Mutating an antibody Fv against a MarR family regulator

The target was a MarR family transcriptional regulator from Pseudomonadota: MVSTNMPPYRVSLAGLLLAAREAVMAPIRPCLRDAGVTDQQWRVLRALSDEGALDLGSLAAHALLHPPSATRIIKDMADRGLIQRAVDPANKRRIILQLTEAGEDLVHDASPQIIDVLDSYAADLGTARLAALRRELQALIDIIGKEEARRN

The starting Fv, with its heavy (HC) and light (LC) chains each numbered sequentially, was: VH: QVQLEQSGAEVKKPGSSVKVSCKASGPISYYLSISWVRQAPGQGLEWMGRIDLADGKTNYAQKFQGRVTFTADKSTATSYMELRSLKSEDTAVYYCARERGSFGPYIMVVWGLGTTVTVSS VL: DIVMTQSPLSLPVIPGEPASISCRSSQSLLNKWGYDLLDWYLQKPGQSPQLLIYLADFRDSGVPDRFSGSGSGTDFTLTISRVEAEDVGVYYCLQSYKSPGQTFGGGTKLEIK

Co-folded model of the target and the binder:
């Protein structure tokens, strides 16, 4: 690796992706604080709200969490009564997780404020720019994933 | 794995009503939405409407407004579709489908096997 | 109502060859957040419909990568890069831009020659 040819971290691909995520999340964090959840807990709530019920590994993947972090976060949320264990009738050893009614209500109650923030992004950037950005981000993810599979 | 179990085939006379059930088996979210879709013999798919299981809110396609009623039983994770004043053109397979998430978009990710309703004199 | 027009109505193909199915809407399906609210379903003979593609170009989990969706606004295409015998059935597009008021296309029957 030749470090003199690398751009400054802030404007590198990795740096820009990190900075962009922080910019998007900054106005959302007050909404999450008012709802009493962290960013990571919110991702878990959304994953279960979107998908219904998931085993632990699938939940960690959908919530974009490291497995050790997912286990602790899920336990804390279960202790708060936001998540509950369900039994898979086909495989009783499988731990399936789902939102409680309180967890579902939290998602629904917090959503209007978050939607207002997302609406402001849409107004400021415009629909065409958001569509193009989404497509380029998906292409980036797909291309890098394909290269990793080919090397393995 | 979530599955949708639908009630059995029905044969009905014109002017009567039919009530089809759709039970979700396995762990599900109570904010789950169920769509109802029908398919007449040899024809395409026709969206009838949706129900949100948590609060029972319904949305009906305009064509069926006034003739169809969706209900839900949260305790059994079961949705019901009742179609009234049946006509021969209501002969179809009636599907229920689980929709993804409460934020939308409303994507039908899991489908029941269908319930055949035959309307004949 | 948003009218969804599919073409062709019937598409005979030779296994291993590509296939394309068109879906056109009477109005734009692009929402304010930049997502086209257009999904593709396959109904194999004697089966319930199954989801293939959502939001115009995202493959559902477990769908082979020979299936892809493209298009935006009013014109959408489902492409199968190499048709296999298991791909036979009727393909439907669905718009969810209006809800209530979701509407299916008329269907495209894919058959092996």
């Amino acid at each position: 690796m030749v470090s003199t040819n690398m751009p400054p971290y802030r404007v590198s691909l990795a740096g820009l992706l990190l900075a962009a995520r922080e910019a998007v999340m900054a106005p959302i964090r007050p909404c999450l604080r008012d709802a009493g959840v962290t960013d990571q807990q919110w991702r878990v709530l959304r994953a279960l709200s979107d998908e219904g019920a998931l085993d632990l590994g699938s939940l960690a993947a959908h919530a974009l969490l490291h497995p050790p972090s997912a286990t602790r976060i899920i336990k804390d949320m279960a202790d708060r009564g936001l998540i509950q264990r369900a039994v898979d009738p086909a495989n009783k050893r499988r731990i399936i997780l789902q939102l409680t009614e309180a967890g579902e209500d939290l998602v629904h109650d917090a959503s209007p404020q978050i939607i207002d923030v997302l609406d402001s992004y849409a107004a400021d950037l415009g629909t065409a720019r958001l569509a193009a950005l989404r497509r380029e981000l998906q292409a980036l993810i797909d291309i890098i994933g394909k290269e990793e599979a080919r090397r393995n | 794995q979530v599955q949708l179990e639908q009630s059995g085939a029905e044969v009905k006379k014109p002017g009567s009503s039919v009530k089809v059930s759709c039970k979700a088996s396995g762990p599900i979210s109570y904010y789950l939405s169920i769509s109802w879709v029908r398919q007449a013999p040899g024809q395409g798919l026709e969206w009838m409407g949706r129900i949100d299981l948590a609060d029972g809110k319904t949305n009906y396609a305009q064509k069926f407004q006034g003739r169809v009623t969706f209900t839900a039983d949260k305790s059994t994770a079961t949705s019901y579709m009742e179609l009234r004043s049946l006509k021969s053109e209501d002969t179809a397979v009636y599907y229920c489908a689980r929709e993804r998430g409460s934020f939308g978009p409303y994507i039908m990710v899991v489908w029941g096997l269908g319930t055949t309703v035959t309307v004949s004199s | 109502d948003i009218v969804m027009t599919q073409s062709p109505l019937s598409l005979p193909v030779i296994p291993g060859e590509p296939a394309s199915i068109s879906c056109r809407s009477s109005q734009s399906l692009l929402n304010k957040w930049g997502y086209d609210l257009l999904d593709w379903y396959l109904q194999k003979p004697g089966q319930s419909p199954q989801l293939l593609i959502y939001l115009a170009d995202f493959r559902d989990s477990g769908v082979p990568d020979r299936f892809s969706g493209s298009g935006s606004g009013t014109d959408f295409t489902l492409t199968i890069s190499r048709v296999e015998a298991e791909d036979v059935g009727v393909y439907y597009c669905l718009q969810s831009y209006k809800s209530p008021g979701q509407t299916f296309g008329g269907g495209t029957k894919l058959e092996i020659k």

Every structure and binding effect here was computed rather than measured.

We begin with LC K32E, in CDR-L1. According to the prediction, this variant bound far worse than the starting design, our first template. The lysine had formed a salt bridge with target D119 and a backbone hydrogen bond to target T127. With glutamate, the complex could not be modelled reliably. Presumably, replacing an attraction with two facing negative charges was too costly.

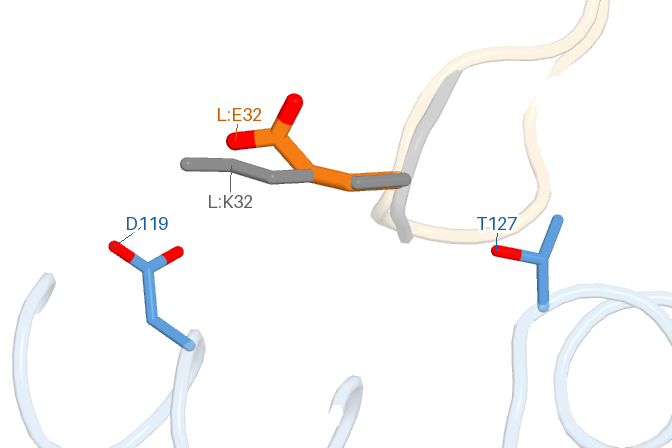
LC K32E overlaid on the earlier pose by target D119 and T127, with the old side chain gray, the new one orange and target residues blue. Each close-up shows one of several predicted models, with close polar atoms joined by dashes; only those that persist from model to model count as bonds in the text.

The next trial was LC L30D, in the same loop. Relative to the template, it was expected to bind about the same, and leucine stayed. Leucine had rested against target T127, whereas aspartate only grazed it, which suggests that this packing was dispensable.

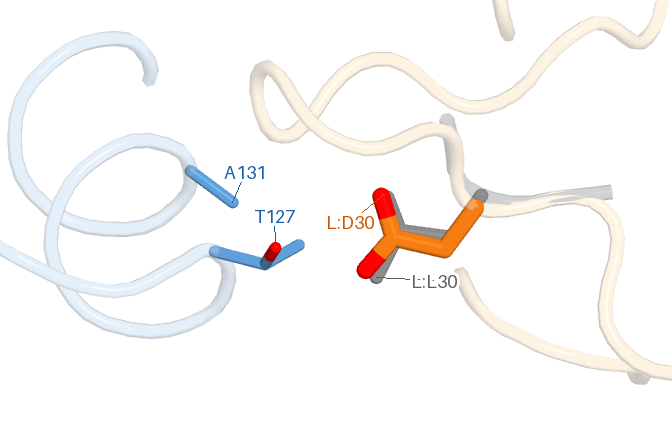
LC L30D beside target T127 and A131.

Then came LC W33V, whose scoring suggested much poorer binding. The tryptophan had lain against target I115 and L118 and donated a hydrogen bond to D119. The valine variant found no dependable placement. A short, nonpolar side chain likely could neither span that stretch of helix nor satisfy the aspartate.

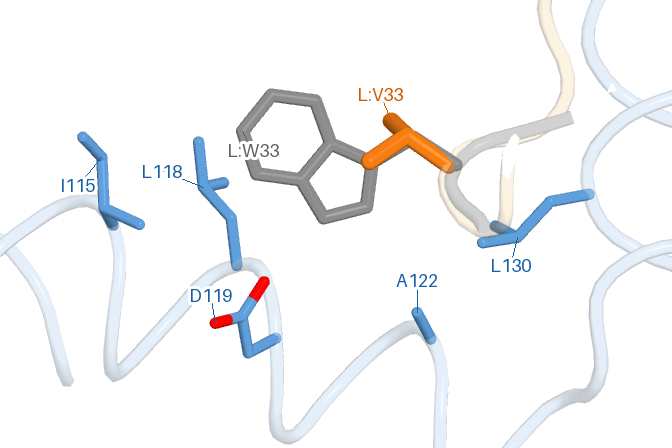
LC W33V overlaid on the earlier pose, with target I115, L118, D119, A122 and L130.

In CDR-L2, we had LC D57E. By the model's reckoning, this was a far weaker binder than the template. Aspartate had made a salt bridge with target R134, and with glutamate the binding mode became uncertain. Notice that the charge was preserved, so the extra methylene may have put the carboxylate in an awkward place.

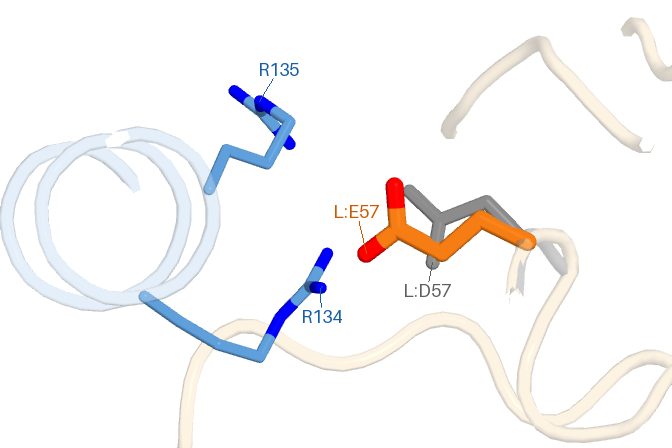
LC D57E overlaid on the earlier pose, near target R134 and R135.

Back in CDR-L1, LC G34P was predicted to bind far worse than the template. Glycine had just brushed target T127, A131 and R134, and the proline variant gave no trustworthy complex. Such faint contacts hardly explain the loss, but proline restricts the backbone and may have distorted the loop.

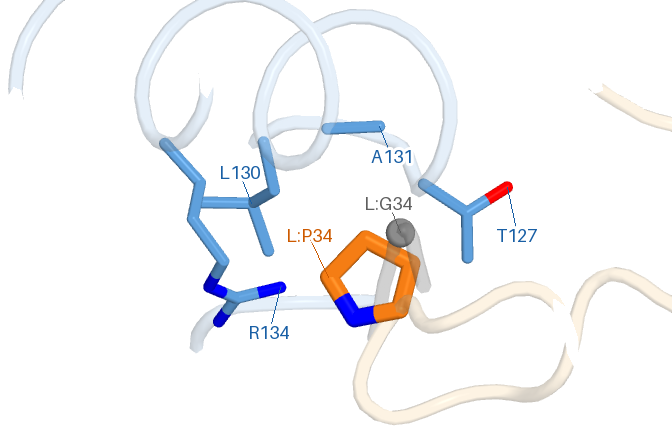
LC G34P among target T127, L130, A131 and R134.

Relative to the template, LC G34L was computed to bind far worse. Where glycine had sat lightly against the target helix, leucine left the model without a credible arrangement. Taken together, the two mutations suggest that this position needed glycine's small size, its backbone freedom, or both.

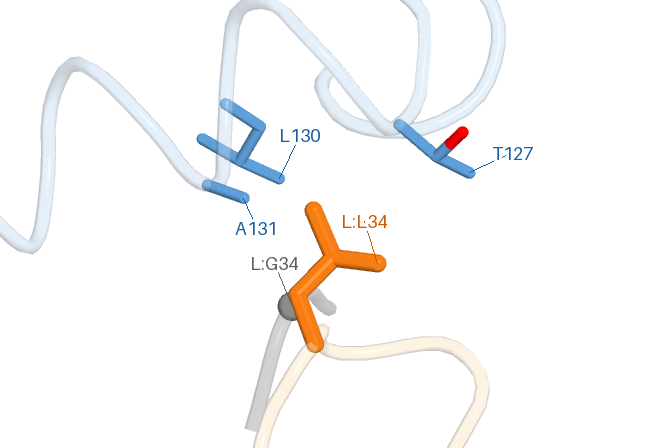
LC G34L near target T127, L130 and A131.

Turning to CDR-H3, scoring HC S102Y suggested much poorer binding. Serine had hydrogen-bonded to target S49, while the tyrosine variant could not be placed with confidence. Tyrosine still has a hydroxyl, but carries it on a large ring, for which there may have been no room.

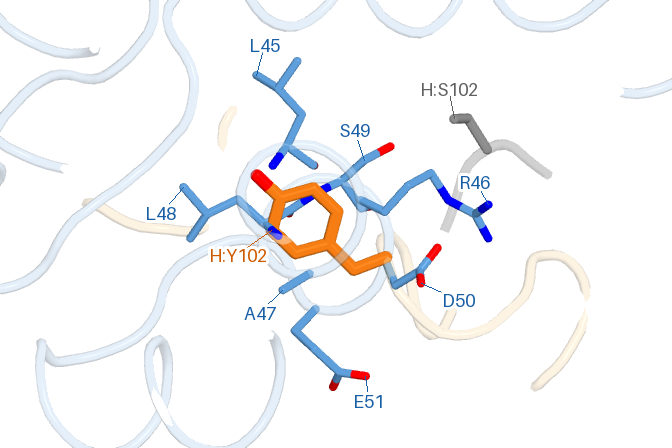
HC S102Y overlaid on the earlier pose, alongside target L45 through E51.

Next door was HC G101D, which the model reckoned a weaker binder than the template. Glycine had shared a backbone-to-backbone hydrogen bond with target D50, but aspartate held no steady contact. Elsewhere, LC D36 gained a salt bridge to target R135, while HC P27 lost its packing against target A86 and HC I28 its backbone hydrogen bond to target Q98. An acid so near the target's D50 and E51 may have been repelled, shifting the Fv.

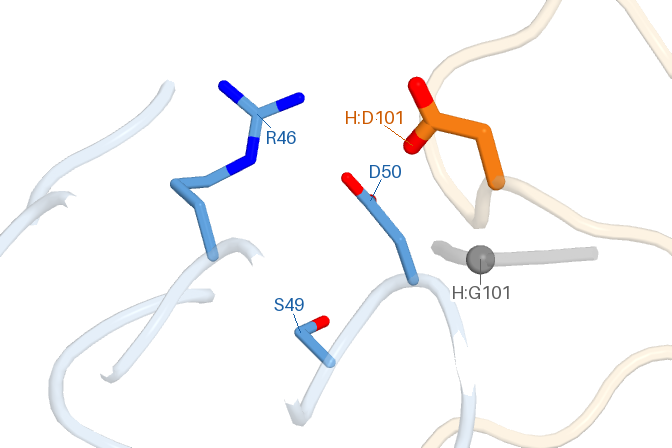
HC G101D near target R46, S49 and D50.

According to the prediction, LC F58H, in CDR-L2, bound far worse than the template. Phenylalanine had leaned against target R134 and Q138, and with histidine no reliable complex emerged. The smaller, more polar ring was perhaps a poorer partner for those long side chains.

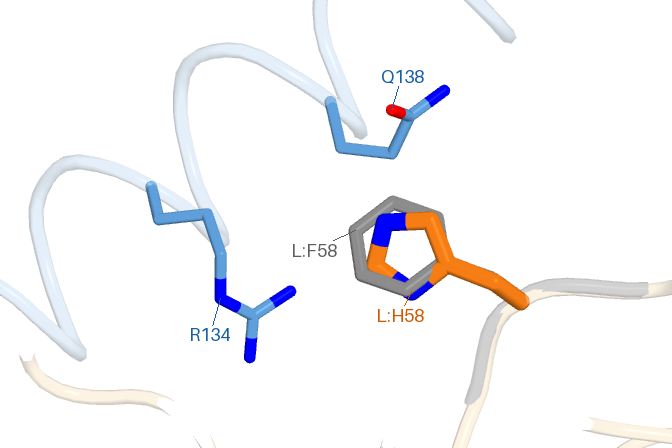
LC F58H overlaid on the earlier pose, with target R134 and Q138.

Relative to the template, still the starting design, LC L30N was predicted to bind worse. Leucine's packing against target T127 gave way to glancing contacts with T127 and A131. Recall, though, that aspartate gave up the same packing at no apparent cost, so the contacts do not explain this result.

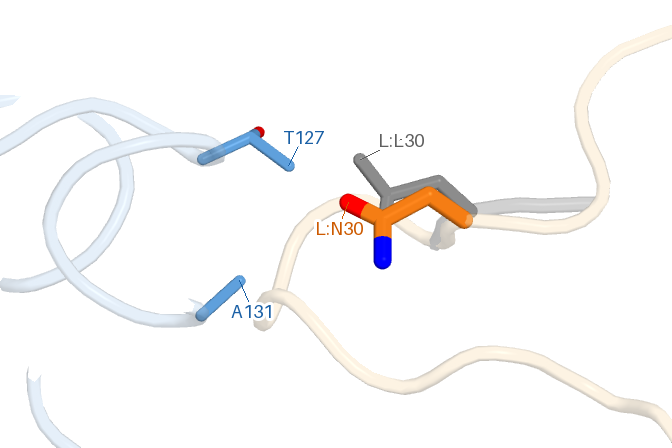
LC L30N beside target T127 and A131.

Scoring LC W33Y suggested better binding, and this variant became the template. Tryptophan had covered target I115 and L118. Tyrosine let go of I115 and lay against L118, D119 and A122, while keeping a hydrogen bond to D119. It seems that this ring fitted the helix better while still offering the aspartate a donor.

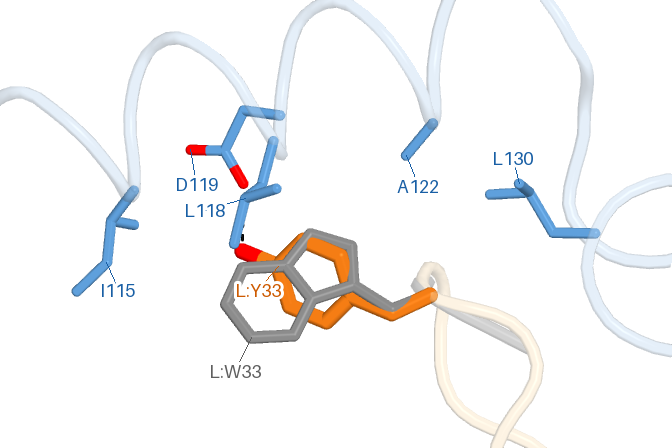
LC W33Y with target I115, L118, D119, A122 and L130.

From there we had LC Y33F, by the model's reckoning a far weaker binder than the new template. Tyrosine's packing and hydrogen bond gave way to an unresolved binding mode. Only a hydroxyl had been removed, which points to the bond with target D119 as important. Tryptophan and tyrosine could both donate it, while valine and phenylalanine could not.

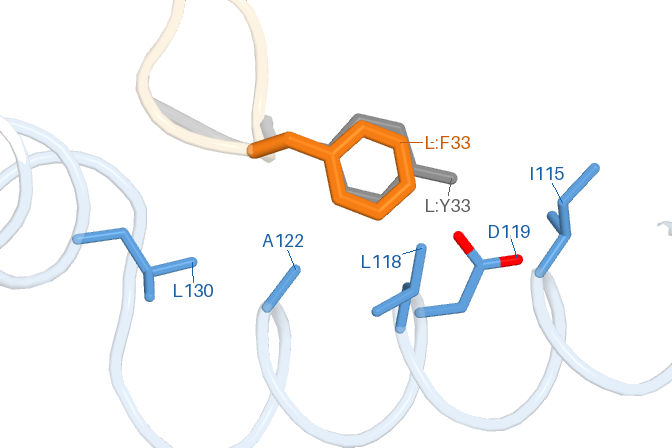
LC Y33F overlaid on the earlier pose, with target I115, L118, D119, A122 and L130.

The HC S102T variant was predicted to bind no differently from the template, and was not carried forward. In this template, serine no longer had a steady target contact, and threonine only skimmed target S49. The position apparently tolerated an extra methyl group, though it had not tolerated tyrosine's ring.

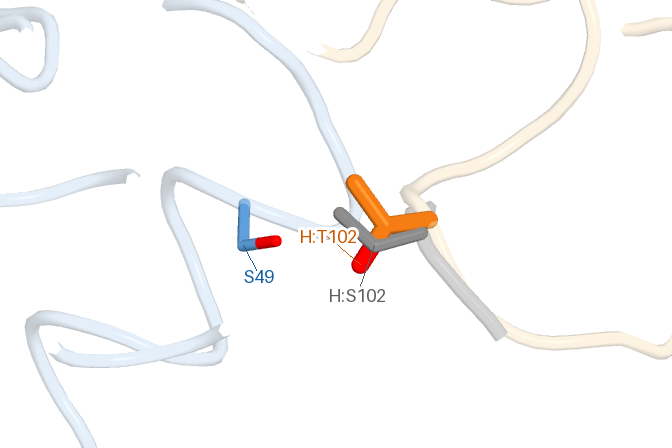
HC S102T beside target S49.

Relative to the template, LC D57N was expected to bind far worse. Asparagine has nearly aspartate's shape but cannot make its salt bridge with target R134, and the model found no convincing fit. Set this beside the glutamate trial, and both charge and length appear to have mattered.

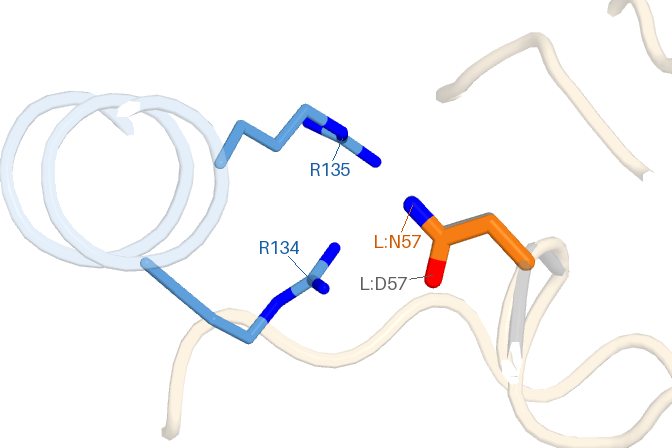
LC D57N overlaid on the earlier pose, near target R134 and R135.

In CDR-H1, scoring HC Y30K suggested better binding, and the mutation was kept. Tyrosine had rested against target E101 and E104. Lysine retained the packing against E101, formed salt bridges with E101 and D105, and made a backbone hydrogen bond to E104, while HC P27 lost contact with target A86. A flexible, positive side chain plausibly suited this acidic helix face better than a neutral ring.

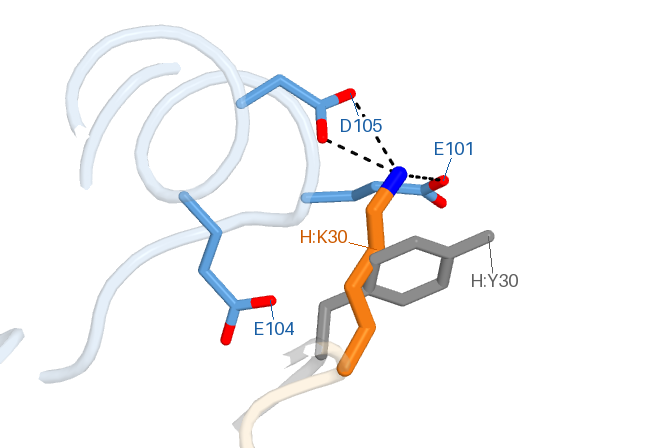
HC Y30K with target E101, E104 and D105.

The best design overall therefore carried LC W33Y/HC Y30K. It was predicted to bind far better than the starting Fv, with a confidently modelled interface, and its sequence was: VH: QVQLEQSGAEVKKPGSSVKVSCKASGPISKYLSISWVRQAPGQGLEWMGRIDLADGKTNYAQKFQGRVTFTADKSTATSYMELRSLKSEDTAVYYCARERGSFGPYIMVVWGLGTTVTVSS VL: DIVMTQSPLSLPVIPGEPASISCRSSQSLLNKYGYDLLDWYLQKPGQSPQLLIYLADFRDSGVPDRFSGSGSGTDFTLTISRVEAEDVGVYYCLQSYKSPGQTFGGGTKLEIK

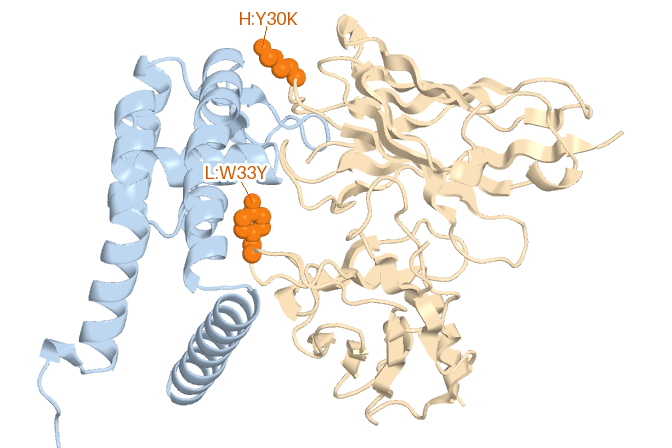
The final complex, with the target pale blue, the Fv pale orange and the side chains at LC 33 and HC 30 as orange spheres.

So what does this target want from a binder? The predictions favor partners for three charged sites. Target D119 is best served by lysine at LC 32 and an aromatic hydrogen-bond donor at LC 33, preferably tyrosine, lying against target L118 and A122. Target R134 calls for a short acid, aspartate, at LC 57, with phenylalanine at LC 58. The acidic face at target E101, E104 and D105 favors lysine at HC 30.

Other residues supported the modelled interface but were never mutated. These included HC S29 and Y31 on that acidic face, HC P27 against target I96 and Q98, HC R100 paired with target E51, HC F103 against the target helix from H108 to I115, and LC Y35 against target R134.

The predictions also favor keeping glycine at LC 34 and HC 101 and a small residue at HC 102, while LC 30 accepted leucine or aspartate more readily than asparagine. They argue against acids facing target D119 or D50, bulk at LC 34 or HC 102, and even conservative-looking swaps that remove the donor at LC 33, change the charge or length at LC 57, or put histidine at LC 58.